# How a three-helix minibinder fits MJ1399

The starting design is a 77-residue minibinder whose three helices sit against MJ1399, a UPF0200 protein from *Methanocaldococcus jannaschii*. All structures here are predictions, and every verdict on binding is computed from them rather than measured.

Target: MLLIGITGMPGAGKSSAYEIAKKYNLPIVSMGDVVRYETKKRGLELTPENVGNTAIKLREEFGNEAIAVACLKYIEENLKDKEIVIVEGIRSLYEVNYFRKHKPLVLIAIHSSPLTRFERLKKRGREDDSANWEVFVERDLRELGFSIGHAIALADFVVVNEKSFEDCLNQLDNILQEILNNLEKYKKYNFIYETLR

Starting design: SDDDILPEFDFEDESIDDDDIIRALEAFALRQARRYERSGEEGTPRGRRVARLMGFLAEHGDYLDRELLEMFYDLLQ

Predicted complex (target, then binder):
């Protein structure tokens, strides 16, 4: 089994992974899907509080790679017969390293500049409410605190999403074609950058 | 005042990015925190609740799907 990991800052266009998964008929799992699955498996109703508490308990049990631990368990229980699985929402190098200890993983970063991501937020939301630059900066700094910057910098492929959604999909499509046409090469992808705190 | 008004979303509109909903709720919480700070109320039960809501969204917001985001939004009203 090969994992195709998707990472990127908030608003970078990670939703394009769902369109590519649909085009290639590949299973896709988000880290949120995993936390919600674990919540239900523990006999809890799906509520914001129970989902949040489940994520806390997973981190207490397994540390920085906790959601990746739960993700691999979900894949083994529900997707074990799949040759390729897309994992969307990777937020740290800890998670990438954990995946690569167990399965080959190709990492794709979807990148948009802060200005582009901020303009998309302003255009999408109510300008007087949700487009505050201070909130935008705080969200980015919080994500960087999770080590997402290390994951992005060490990605195997980068999609530069600075134009249309169609352009983003075309770049991602080219990357998927490369991976699928050279599948045996990428099934050996297990590079691990050791020594994170 | 405008600081107390939650932004409105059509939760059935799939063209709205979930991150935009999360960021709008974070902006609301920040405005509430600033209001309580201006009035010296940041240490009150209401001021602490706002700080907890900000912390929850920061840490766990990405794990909420659209249905759970709507539930969270409804609890704020």
């Amino acid at each position: 089994m090969l994992l195709i990991g998707i990472t990127g800052m908030p608003g970078a266009g990670k939703s394009s992974a769902y369109e590519i998964a649909k085009k290639y008929n590949l299973p896709i799992v988000s880290m949120g899907d995993v936390v919600r699955y674990e919540t239900k498996k523990r006999g809890l109703e799906l509520t914001p509080e129970n989902v949040g508490n489940t994520a806390i308990k997973l981190r207490e049990e397994f540390g920085n790679e906790a959601i990746a631990v739960a993700c691999l368990k979900y894949i083994e229980e529900n997707l074990k017969d799949k040759e390729i699985v897309i994992v969307e929402g990777i937020r740290s190098l800890y998670e990438v390293n954990y995946f690569r200890k167990h399965k080959p993983l190709v990492l794709i970063a979807i990148h948009s500049s802060p200005l582009t991501r901020f303009e998309r937020l302003k255009k999408r939301g109510r300008e007087d409410d949700s487009a505050n630059w201070e909130v935008f900066v705080e969200r980015d700094l919080r994500e960087l605190g999770f080590s997402i910057g290390h994951a992005i910098a060490l990605a195997d492929f980068v999609v530069v999403n600075e134009k249309s959604f169609e352009d983003c999909l075309n770049q991602l499509d080219n990357i998927l074609q490369e991976i699928l046409n050279n599948l045996e090469k990428y099934k050996k992808y297990n590079f691990i950058y050791e020594t994170l705190r | 005042s405008d600081d107390d008004i939650l932004p409105e979303f059509d939760f059935e509109d799939e063209s709205i990015d979930d991150d935009d909903i999360i960021r709008a709720l974070e902006a609301f919480a920040l405005r509430q925190a600033r209001r309580y700070e201006r009035s010296g109320e940041e240490g009150t039960p209401r001021g602490r609740r706002v700080a907890r809501l900000m912390g929850f969204l920061a840490e766990h917001g990405d794990y909420l799907d659209r249905e759970l985001l709507e539930m969270f939004y409804d609890l704020l009203q």

Binder helix 1 lies along target L121 and V135, flanked by salt bridges. Helix 2, the following loop and helix 3 gather around target R36, P48 and G52, with helix 2 also reaching target R91 and R142. Each candidate mutates the incumbent, the best binder so far, and is compared with it.

## Helix 1 and the flank of helix 2

What does A58→S do in helix 2?

Result: The mutation is predicted to be neutral, and the incumbent stays. Serine keeps alanine's packing and backbone hydrogen bond to target R142. Its hydroxyl adds another hydrogen bond to that arginine, without evident benefit.

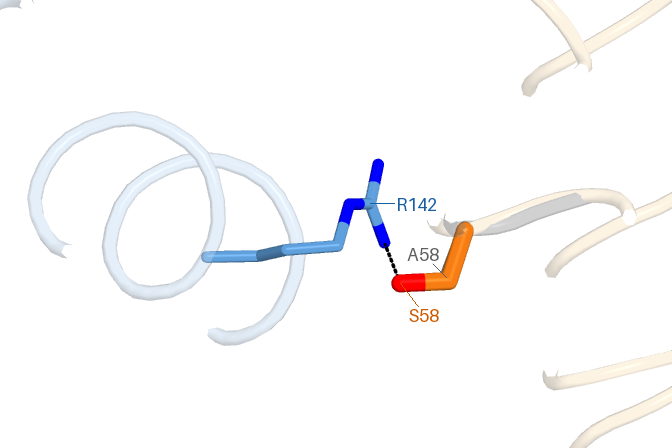
A58→S beside target R142, with the old side chain gray, the new one orange and target residues blue. Dashes in these pictures mark polar contacts in a single prediction; the text goes by what most predictions agree on, which may be fewer bonds.

How does R23→F fare in helix 1?

Result: Computed to be favorable, this candidate becomes the incumbent. Arginine rests against target L121 alone, whereas phenylalanine also reaches target N132, V135, F136 and R139. The ring probably suits this partly hydrophobic patch between helices better than a flexible, charged side chain does.

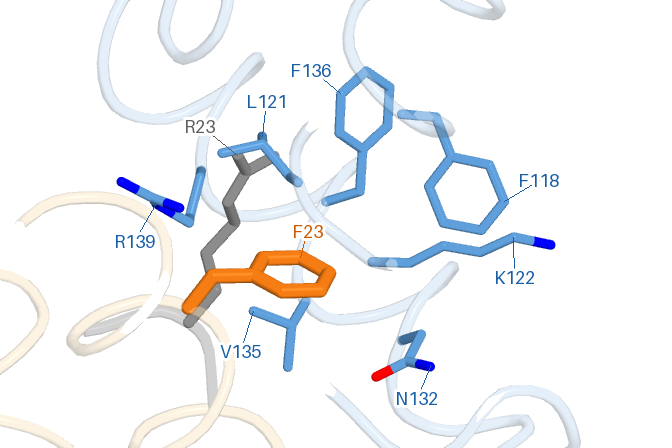
R23→F among target L121, N132, V135, F136 and R139.

What about A24→H, next door?

Result: It is predicted to be tolerated, with no gain, and is not kept. Alanine has no lasting contact, while histidine hydrogen-bonds to the backbone of target L121 and G125 and lies against K122 and R124. Binder D20 meanwhile loses its salt bridge to target R124, which may offset those additions.

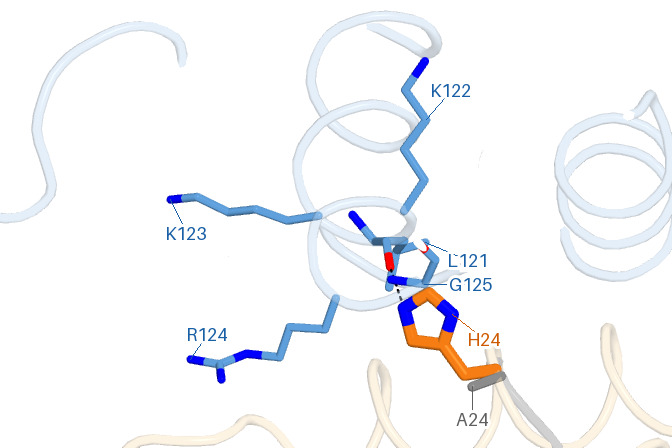
A24→H beside target residues L121 through G125.

## Helix 2 and the following loop

Does F56→I in helix 2 change the picture?

Result: The swap is computed to be neutral, so phenylalanine stays. Its ring covers target P48 and G52, whereas the smaller, branched isoleucine leans on target E49.

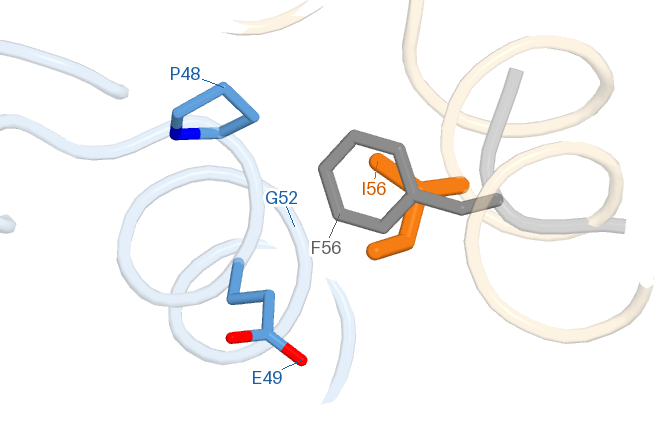
F56→I near target P48, E49 and G52.

What happens with D65→Y in the loop?

Result: This mutation is predicted to be severely damaging and is dropped. Aspartate forms a salt bridge with target R36. Tyrosine instead settles against target M31, V35, A55 and I67, and the binder shifts. The charge pair may hold the loop in place in a way that new hydrophobic contacts cannot.

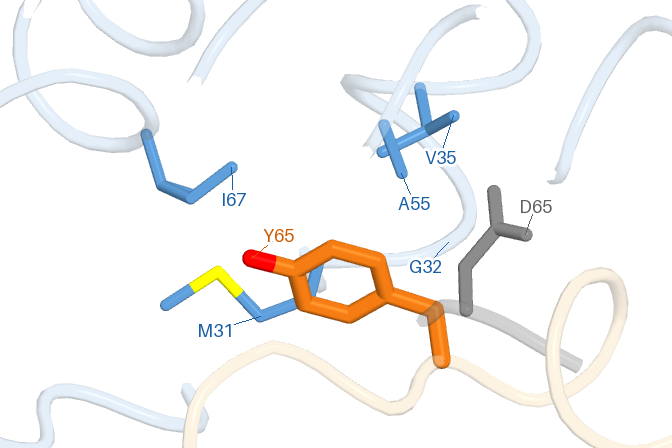
D65→Y near target M31, V35, A55 and I67, with the old binder laid onto the new pose.

Back in helix 2, how does F56→N compare?

Result: It is predicted to be tolerated, leaving the incumbent unchanged. Asparagine gives up the ring's contacts with target P48 and G52 and finds no stable replacement. Together with the isoleucine variant, this suggests that position 56 contributes little despite touching the target.

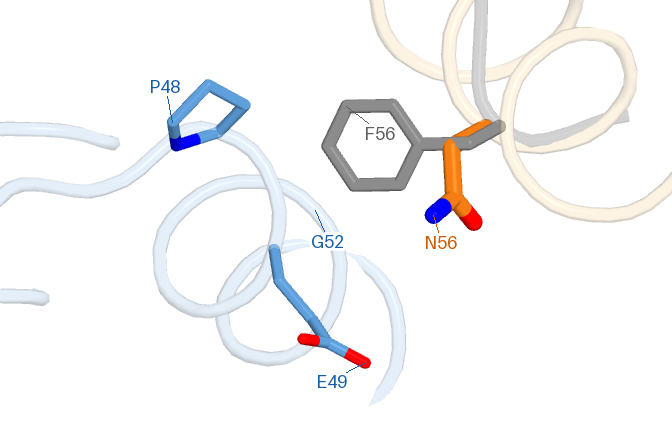
F56→N near target P48, E49 and G52.

## Charged positions on helices 1 and 2

What follows from D62→Q in helix 2?

Result: The change is computed to be unfavorable, and aspartate stays. Glutamine removes a like-charge pairing with target E143 and touches target F146, but reduces the salt bridge with target R91 to a hydrogen bond. That attraction seems to outweigh the nearby repulsion.

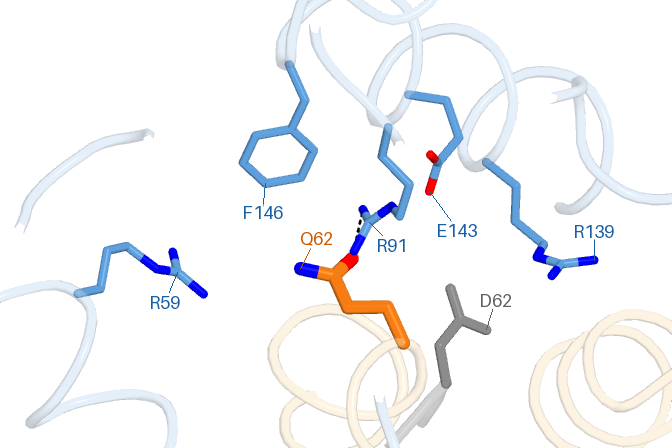
D62→Q among target R91, E143 and F146.

And R34→E in helix 1?

Result: Predicted to be damaging, the reversal is discarded. Arginine pairs with target E134, while glutamate places one negative charge beside another. Turning attraction into repulsion is the likely cost.

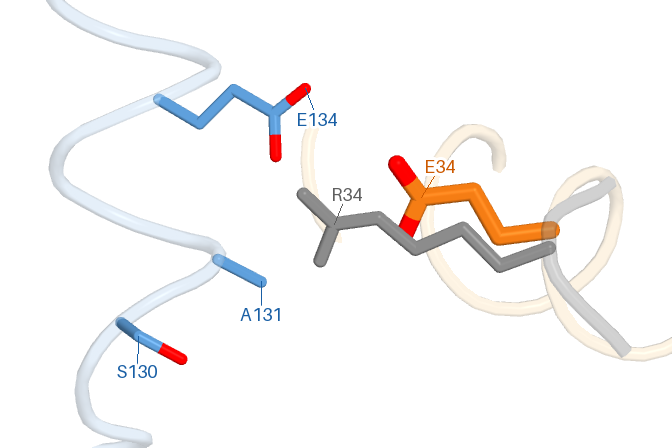
R34→E beside target S130, A131 and E134.

## Across the two contact patches

What does A58→W + H60→T + L64→E + D65→Y do to helix 2 and the loop?

Result: The combination is computed to be strongly unfavorable and is set aside. In the incumbent, A58 meets target R142, H60 meets target G52 and I56, L64 meets target P48 and V51, and D65 pairs with target R36. The mutant cannot be placed reliably, so its contacts are unknown. D65→Y is costly alone and may contribute, but the other mutations cannot be judged separately.

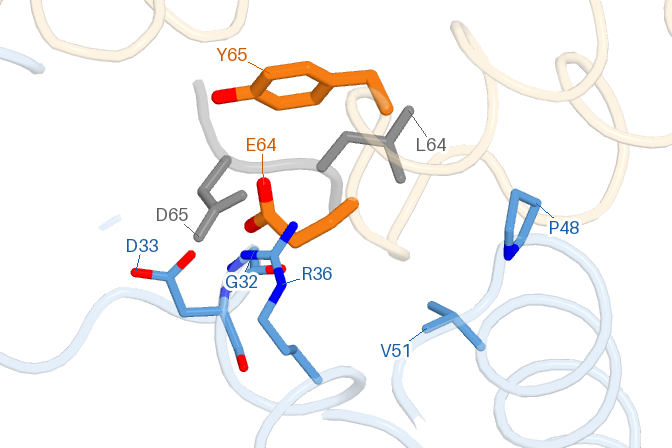
L64→E + D65→Y with target G32, D33, R36, P48 and V51.

How about D20→E + A24→H + E59→F + L75→E, spread over all three helices?

Result: This set is predicted to be slightly advantageous, and all four mutations carry forward. The longer E20 keeps the salt bridge to target R124 and also reaches target L121. H24, unlike alanine, hydrogen-bonds to the backbone of target L121 and rests on target K122. Position 59 only grazes target F146 in either form, and position 75 has no consistent partner. Glutamate may let the salt bridge coexist with histidine, though no single mutation can take the credit.

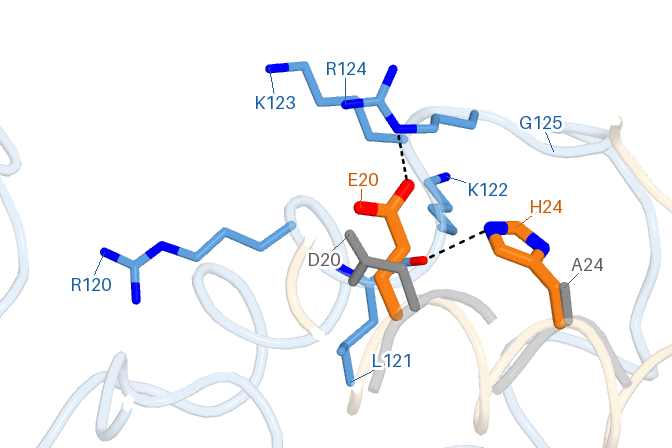
D20→E + A24→H along target residues R120 through G125.

What comes of Y63→L at the end of helix 2?

Result: The mutation is computed to be slightly favorable and joins the incumbent. Tyrosine contacts target G32, V35 and A55 and hydrogen-bonds to target R59 and R91. Leucine sits against target V35 and V51, keeping the backbone hydrogen bond to target R36. A compact aliphatic side chain may fit these valines well enough to repay the lost polar bonds.

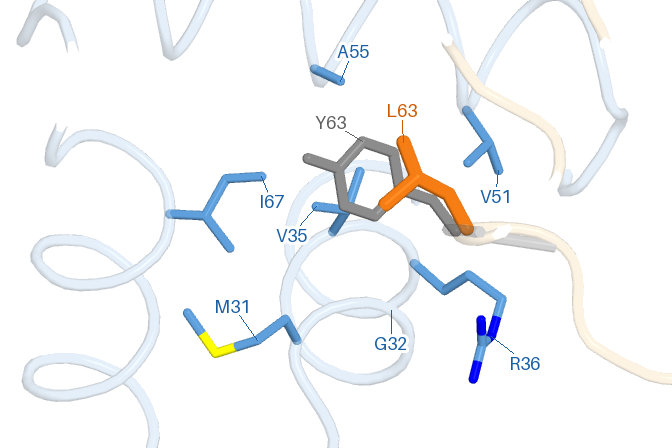
Y63→L among target G32, V35, R36, V51 and A55.

## Along the face of helix 1

Where does E20→L leave the design?

Result: It is predicted to be mildly damaging, so glutamate remains. Leucine still touches target L121 and adds target K123, but forfeits the salt bridge to target R124. An acid appears to suit this basic stretch somewhat better.

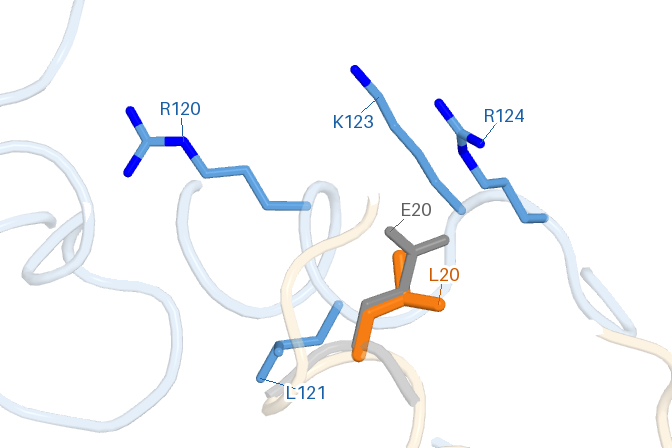
E20→L beside target R120, L121, K123 and R124.

What is the effect of P7→D + H24→A + A27→R + G47→A, spanning the opening loop and helices 1 and 2?

Result: The group is computed to be slightly unfavorable and is not adopted. D7 loses proline's contact with target R124, and A24 loses histidine's hold on target L121 and K122. Where A27 only brushes the surface, arginine forms a salt bridge with target D129 and a hydrogen bond with target N132. Position 47 makes no lasting contact either way. The losses may outweigh the gains, but the individual effects are unresolved.

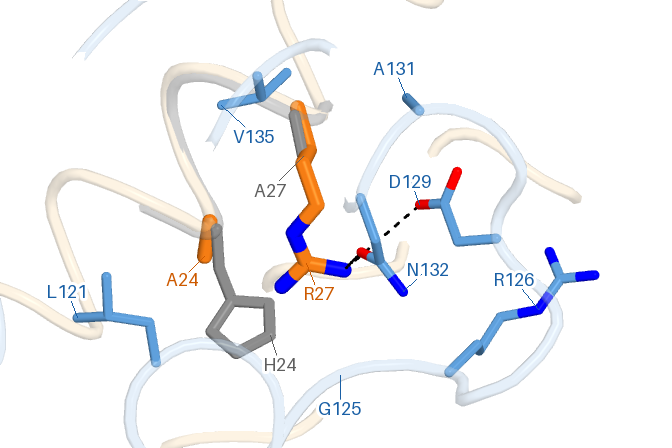
A27→R + H24→A near target L121, D129, N132 and V135.

How does F23→Y perform in helix 1?

Result: The added hydroxyl is predicted to be slightly damaging, and phenylalanine stays. Tyrosine gains hydrogen bonds to target N132 but loses the contacts with target F118 and F136 that phenylalanine makes in the incumbent. Satisfying the hydroxyl may draw the ring away from those aromatic neighbors.

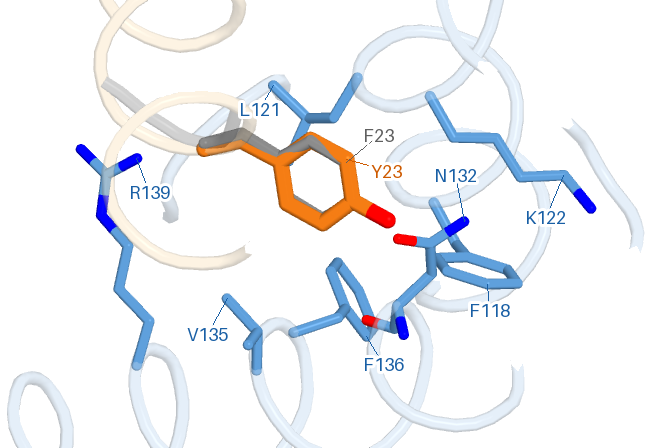
F23→Y among target F118, L121, N132, V135 and F136.

## The whole interface

The best design overall carries D20→E + R23→F + A24→H + E59→F + Y63→L + L75→E. It is computed to be far more favorable than the start, and its interface is predicted with confidence.

Final design: SDDDILPEFDFEDESIDDDEIIFHLEAFALRQARRYERSGEEGTPRGRRVARLMGFLAFHGDLLDRELLEMFYDELQ

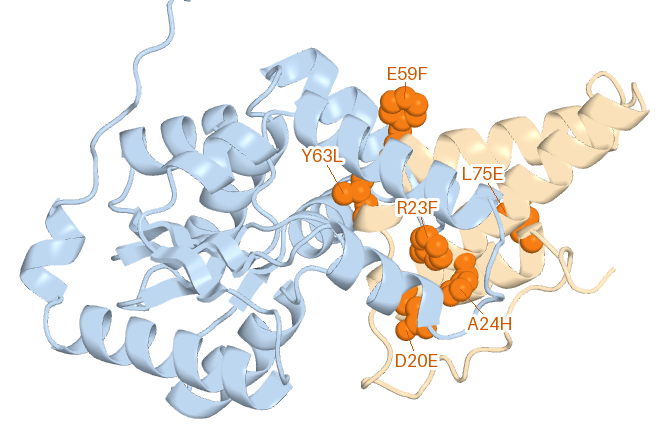
The final complex, with the target pale blue, the binder pale orange and side chains that differ from the start as orange spheres.

On helix 1, the predictions favor a nonpolar aromatic ring at binder position 23, set among target F118, L121, V135 and F136. Phenylalanine there is the clearest single gain. Around it they favor complementary charges: an acid at 20 for target R124 and a base at 34 for target E134. Histidine fits at 24, though it shows no benefit alone.

On helix 2 and the loop, they favor aspartates at 62 and 65, facing target R91 and R36, and slightly prefer leucine to tyrosine at 63. Position 56 accepts quite different side chains, and 58 accepts serine.

The predictions argue against a bulky aromatic at 65, an acid at 34, or giving up the salt bridges at 20 and 62 for more packing. Extra hydrogen bonds alone do not reliably improve predicted binding here, while fitting nonpolar surfaces and preserving charge pairs appear to matter more.